# Designing a nanobody against an antitoxin Xre-like domain

The target is an antitoxin Xre-like helix-turn-helix domain-containing protein from Pseudomonas aeruginosa.

Target sequence: MSALIKERPSADAVLAKAVLAAREQLGLTQLELAGIVGVDRSAISRWKTQGLRVDSKTGELALLLVRVYRALYALFGGPDQCLDRRQQLHFVG

Starting nanobody, numbered sequentially rather than by an antibody scheme: QVQLQESGGGLVQAGGSLRLSCAASGSITPLDITTWYRQAPGKQREWVATMLLGMFKDYASSVEGRFTLSRDNAKNTVYLQMNSLKPEDTAVYYCNLYYRGRSYWGQGTQVTVSS

Structure prediction before any mutation:
């Protein structure tokens, strides 16, 4: 791996993967996600290679979003059923 | 104040198994982000595995398929099940907890894998 971390096997990388998965499953655009966590959209594009620092304000907001997704996942039984929540039948928020 | 205690290390033959435990003291309930690192003598500390919110798990490529994370929320404990151990897994294993803006570390547990 070069000086730039393109693949980060770390807690920061796991948080980035988690929030991007939550974004996709909740049907958010990158722009909407950026607004939620208080960053420019370009910062989100860099998360895939640089991770999202767990010890940052952005990281705390991202973790909160992932908690929402986890709660929906628990209520509706998995990722496939979470996709149905975009039809309002399974998503309360 | 959170304190972490690792346990379950020891000496084991190659091909064997160990289960490491990381117990968090105090009244904190969520194990938001728990990470295992390891450090062999003379080497830099290396990431082993992370579990986020009991749901998202990822592993270093060198341990994937052999190590498995789990947790017991009632006991505030995270486990690392280590199977098919190799001599190169010999290291001090450290548990890290990130919770509400703070990072907490245990003192480490020694794992030694003999050939």
């Amino acid at each position: 791996m070069s000086a730039l971390i393109k693949e980060r096997p770390s807690a920061d990388a796991v948080l980035a993967k988690a929030v991007l998965a939550a974004r996709e499953q909740l049907g958010l655009t990158q722009l909407e996600l950026a607004g939620i966590v208080g960053v420019d959209r370009s910062a989100i594009s860099r998360w895939k290679t640089q991770g999202l620092r767990v010890d940052s304000k952005t990281g705390e907001l991202a973790l909160l979003l992932v908690r929402v997704y986890r709660a929906l996942y628990a209520l509706f039984g998995g990722p496939d059923q979470c996709l149905d929540r975009r039809q309002q039948l399974h998503f309360v928020g | 104040q959170v304190q972490l205690q690792e346990s379950g290390g020891g000496l084991v033959q190659a091909g064997g198994s160990l289960r490491l435990s990381c117990a968090a003291s105090g009244s904190i309930t969520p194990l938001d982000i728990t990470t295992w690192y390891r450090q062999a003598p003379g080497k830099q500390r290396e990431w082993v595995a992370t579990m986020l919110l009991g749901m998202f798990k990822d592993y270093a490529s060198s341990v994937e398929g052999r190590f498995t994370l789990s947790r017991d929320n009632a006991k505030n404990t995270v486990y690392l099940q280590m199977n098919s151990l190799k001599p190169e897994d010999t290291a001090v294993y450290y548990c890290n907890l990130y919770y509400r803006g703070r990072s907490y570390w245990g003192q480490g547990t020694q794992v030694t894998v003999s050939s």

Nothing here was measured in a laboratory; all structures and effects on binding are computed predictions.

## CDR1 and CDR2

Problem: Where does the binder mutant P30E/D58G stand relative to the starting design?

Solution: Far ahead in predicted binding, and it becomes the current lead. In CDR1, P30 had no steady contact, whereas E30 forms salt bridges with target R67 and R70. In CDR2, G58 gives up the aspartate's salt bridge to target K17 and only grazes target V14. Pairing an acid with two arginines plausibly helps, but the replacements come together, so neither can take the credit.

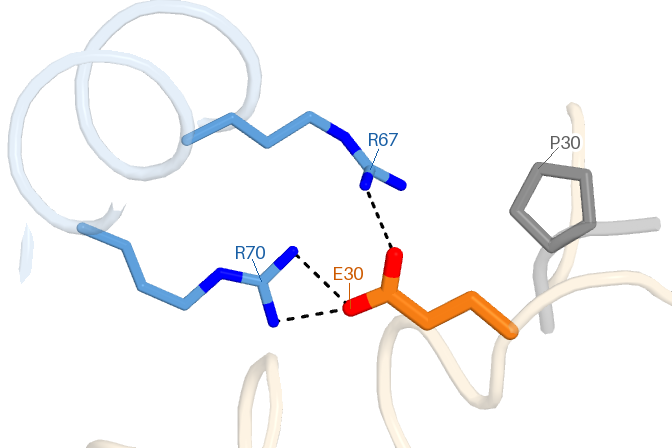
P30E beside target R67 and R70, with the old side chain gray, the new one orange and target residues blue. Here and below, any dashes link polar atoms that lie close in one sampled model; the text follows the consensus of the predictions, so the two can differ.

Problem: Is G58P bad news for binding?

Solution: Yes, the prediction is very bad. Glycine brushed target V14; with proline, the binder cannot be placed reliably. Proline's ring restricts the backbone, perhaps in a way this position cannot accommodate.

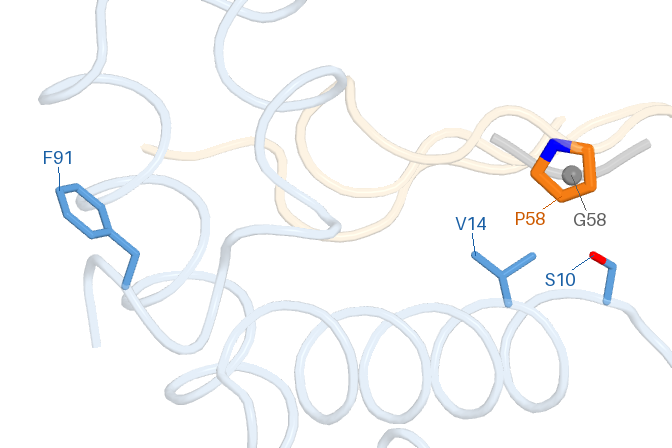
G58P near target S10, V14 and F91.

Problem: Does F56R, in CDR2, improve affinity?

Solution: No, predicted affinity drops. The phenylalanine lay against target A18, A21, V66 and Y69. Arginine keeps only A18, and the binder shifts. This largely nonpolar surface probably suits a ring better than a charged chain.

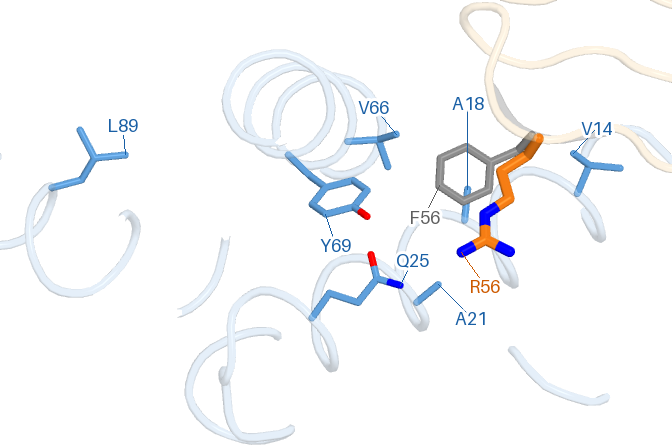
F56R among target A18, A21, V66 and Y69.

Problem: Where does G58Y stand relative to the current lead?

Solution: Far behind in modelled binding. Tyrosine rests on target V14 and K17, making more contact than glycine did, but binder T50 loses target A11. The ring may wedge the neighbouring surfaces apart.

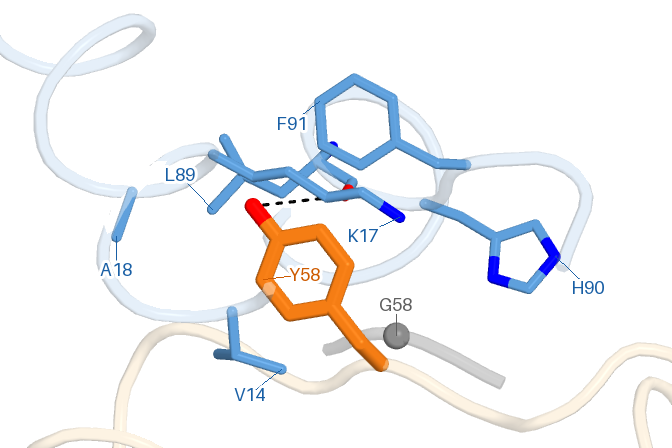
G58Y near target V14, K17 and F91.

Problem: Is T50I/F56N, both in CDR2, bad news for binding?

Solution: Yes, the computed loss is large. T50 sat against target A11 and V14, and F56 covered four target residues; the mutant has no trustworthy pose. Added bulk at 50, the missing ring at 56, or both could be responsible.

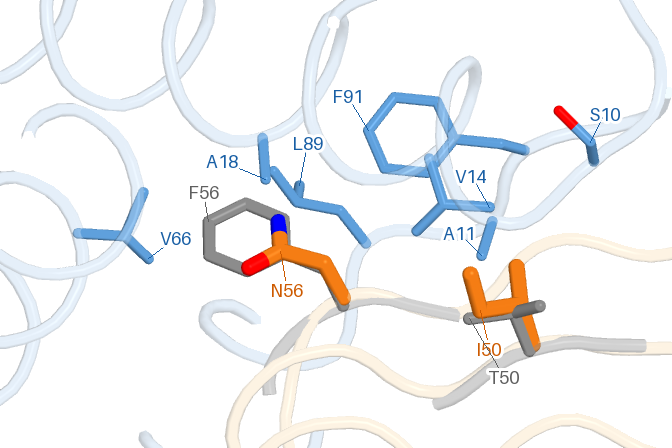
T50I/F56N laid onto the earlier pose, near target A11, V14, A18 and V66.

Problem: Does L52W, in CDR2, improve affinity?

Solution: No, predicted affinity falls sharply. Leucine nestled among target L15, A18, L63 and V66, and with tryptophan no dependable pose emerges. Both are hydrophobic, so the double ring is probably too large for the space.

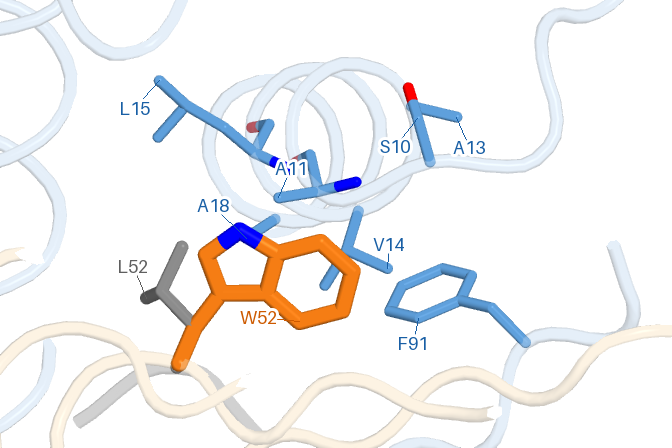
L52W laid onto the earlier pose, near target V14, L15 and A18.

Problem: Where does G58L stand relative to the current lead?

Solution: Far behind, by prediction. The binder moves, and position 58 skims target A13 instead of V14. Binder D32 and Y37 pick up target L63 and I5, but binder I33, T50 and Y98 lose target L63, A11 and E60, respectively. Three different side chains now fare badly here, suggesting a need for glycine's small size or flexible backbone.

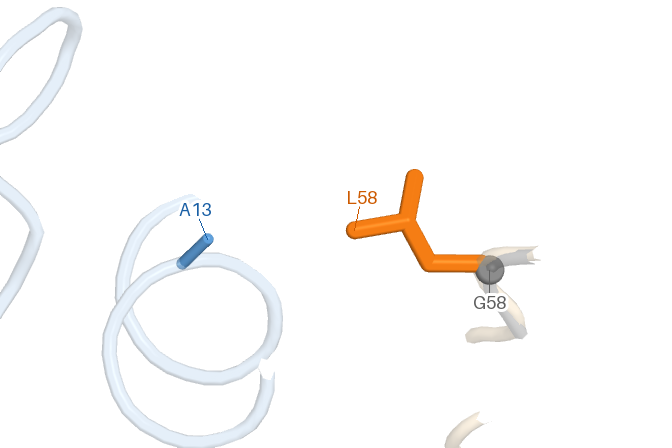
G58L near target A13, with the old binder laid onto the new pose.

Problem: Is T50A/Y59W, both in CDR2, bad news for binding?

Solution: Yes, very bad news in the model. Alanine keeps target V14 but no longer reaches A11. W59, where tyrosine had no steady contact, leans on target H90 and forms a backbone hydrogen bond with target G93. Binder D32 gains target L63, while binder E30 loses its salt bridge to target R67. The losses may outweigh the gains, though neither replacement can be blamed alone.

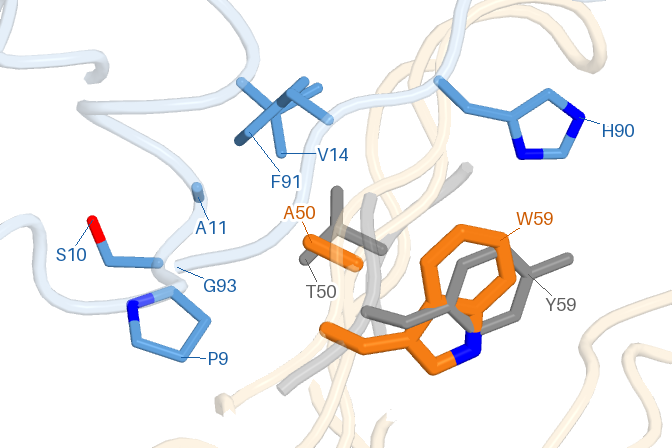
T50A/Y59W with target A11, V14, H90 and G93.

## Around target V54

Problem: Does I33V, in CDR1, improve affinity?

Solution: No, predicted affinity is steady, so I33 stays. Isoleucine touched target V54 and L63; the shorter valine keeps only L63. Binder Y98 now also reaches L63, which may compensate.

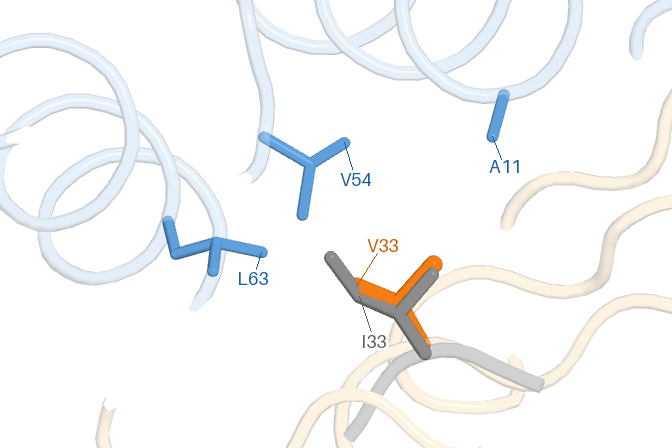
I33V beside target V54 and L63.

Problem: Where does Y98V, in CDR3, stand relative to the current lead?

Solution: Ahead in predicted binding, and it is carried forward. Tyrosine lay against target V54 and D55 and hydrogen-bonded to the V54 backbone and to target E60. Valine retains only the nonpolar contact with V54. Binder D32 gains target L63, while binder L52 loses target A18 and V66. The contacts do not readily explain the gain; a smaller side chain may simply fit more easily.

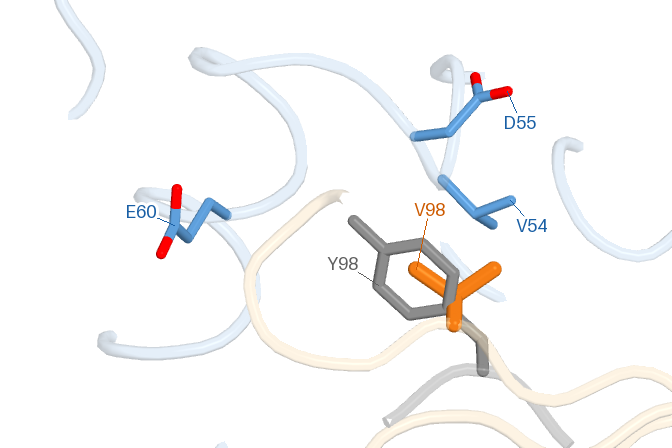
Y98V beside target V54, D55 and E60.

Problem: Is G101F, in CDR3, bad news for binding?

Solution: Yes, modelled binding weakens. Glycine lightly touched target V54, D55 and E60. Phenylalanine presses on target S56, K57 and E60, and binder L52 loses target V14. A nonpolar ring is probably a poor partner for this polar stretch.

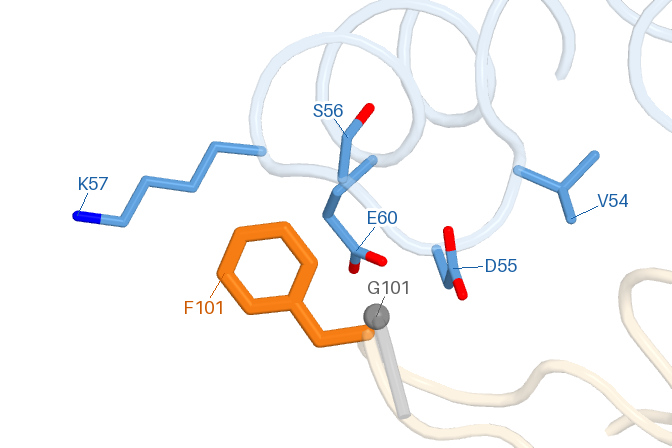
G101F near target S56, K57 and E60.

## The target's helices and their borders

Problem: Does L52I improve affinity?

Solution: Yes, predicted affinity improves, and this mutant becomes the current lead. Isoleucine contacts target V14 and L15, just as leucine does in the preceding design, while binder I33 gains L15. Moving the branch closer to the backbone may refine the fit without adding tryptophan's bulk.

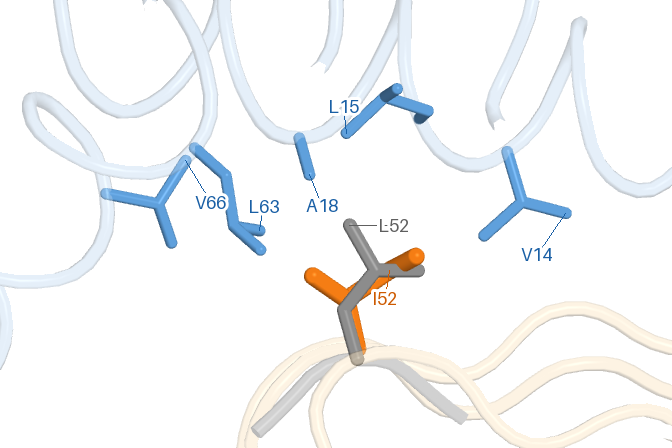
L52I among target V14, L15, A18 and L63.

Problem: Where does T34V/G101R stand relative to the current lead?

Solution: Level in computed binding, so it is not kept. Position 34, in CDR1, has no steady contact either way. R101 goes well beyond glycine's light touch, lying along target D55, S56, K57 and E60 and forming a salt bridge with E60. Binder I33 loses target L15, which may offset that.

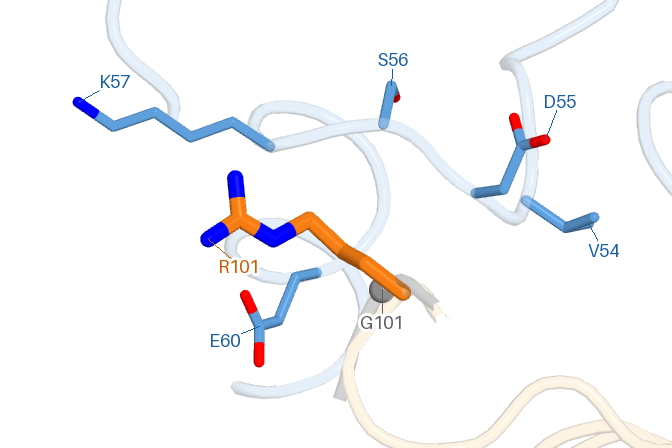
G101R near target D55, S56, K57 and E60.

Problem: Is E30R bad news for binding?

Solution: Yes, binding is predicted to suffer. Glutamate's salt bridges to target R67 and R70 give way to an arginine pressed against the like-charged R67. Binder D32 also loses its salt bridge to R67, and binder F56 loses target A21. Repulsion is the likely cause, which supports keeping an acid here.

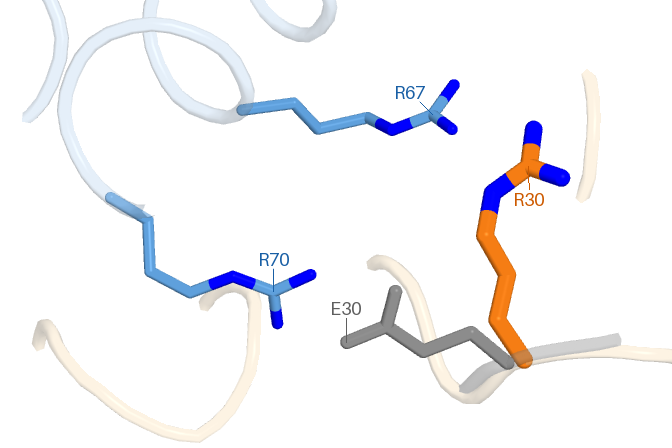
E30R facing target R67 and R70.

Problem: Does G101R alone improve affinity?

Solution: No, expected affinity is steady, and glycine stays. Arginine again spans target D55 to K57 and pairs with target E60, but it also sits near the positive charge of target K57. Attraction and repulsion may cancel. Since this large side chain is tolerated, phenylalanine's trouble was probably more than size.

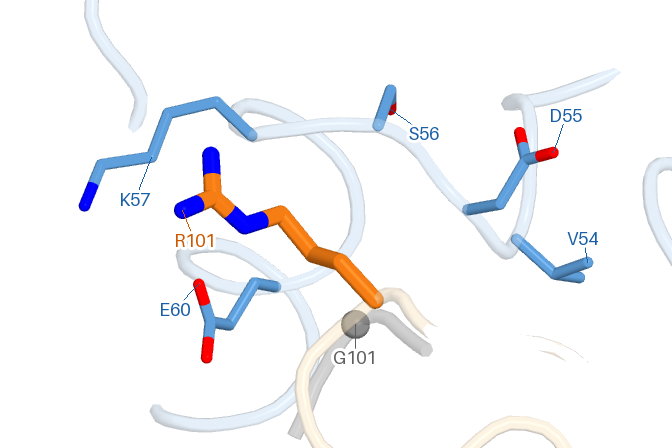
G101R beside target D55, K57 and E60.

Problem: Where does L31M, in CDR1, stand relative to the current lead?

Solution: Level in the prediction, so L31 remains. Neither side chain holds a steady contact with the target. Binder T35 newly touches target A11, without evident benefit.

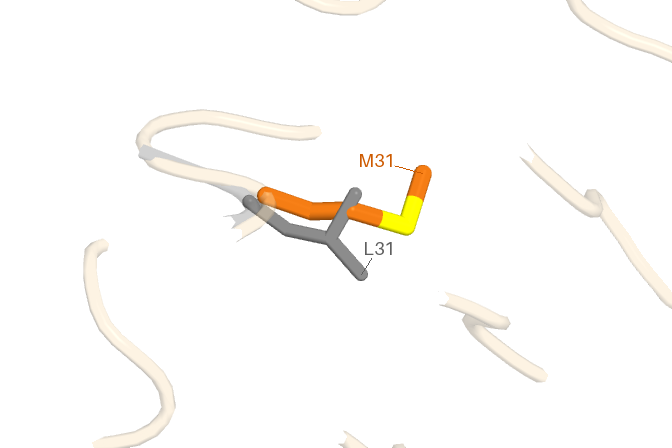
L31M, with no target residue close enough to be drawn.

Problem: Is V98Y/G101R bad news for binding?

Solution: Yes, modelled binding is weaker. The restored tyrosine adds target D55 to valine's contact with target V54. R101 rests only on target E60, without a salt bridge, and binder I33 loses target L15. Because G101R alone was neutral, the tyrosine is the likely cause, in agreement with Y98V.

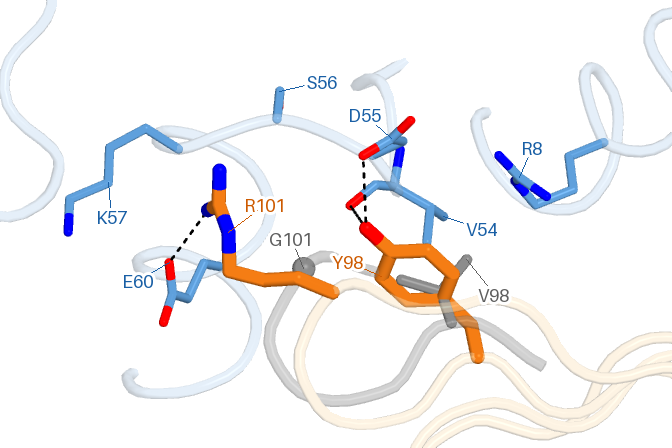
V98Y/G101R near target V54, D55 and E60.

Problem: Does T50V improve affinity?

Solution: No, predicted affinity drops. Valine touches target A11 and V14 just as threonine did; binder V98 gains target D55, and binder F56 loses target A21. The two side chains are similar in shape, so threonine's hydroxyl may matter, but the contacts do not show how.

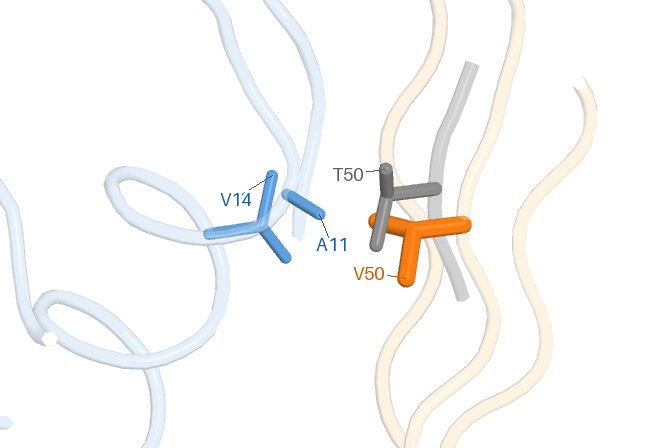
T50V against target A11 and V14.

## The interface as a whole

The best design carries P30E/L52I/D58G/Y98V. It has a confidently modelled interface and is predicted to bind far better than the starting nanobody.

Final sequence: QVQLQESGGGLVQAGGSLRLSCAASGSITELDITTWYRQAPGKQREWVATMILGMFKGYASSVEGRFTLSRDNAKNTVYLQMNSLKPEDTAVYYCNLVYRGRSYWGQGTQVTVSS

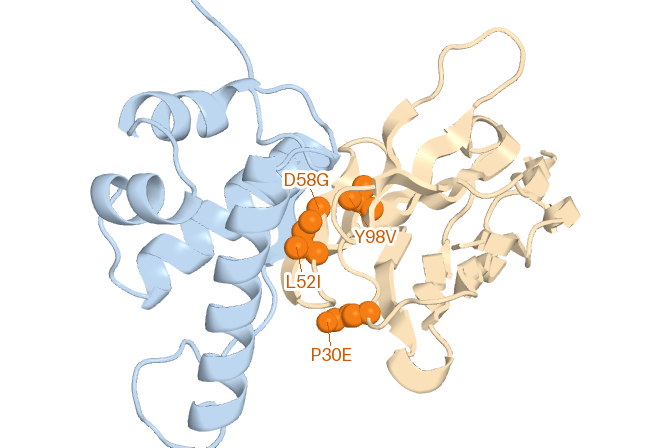
The final complex, with the target pale blue, the binder pale orange and the side chains changed from the start as orange spheres.

The predictions favor closely fitted nonpolar side chains over the target's helices: binder I52 on target V14 and L15, isoleucine or valine at binder 33 on target L63, and the ring of binder F56 on target A18, A21, V66 and Y69. Binder W47, L53 and M55 extend this surface, and the backbones of binder K57 and Y59 pair with the target strand from L89 to G93, although these contacts are not tested individually.

They also favor acids facing target R67 and R70, supplied by binder E30 and D32, along with threonine at binder 50, glycine at 58 and valine rather than tyrosine at 98. Replacements at binder 31 and 34 appear to offer little, as does arginine at 101.

What they disfavor is arginine at binder 30 or 56, aromatic bulk at 52 or 101, and proline or a large side chain at 58. On this target, a good fit appears to matter more than extra contacts.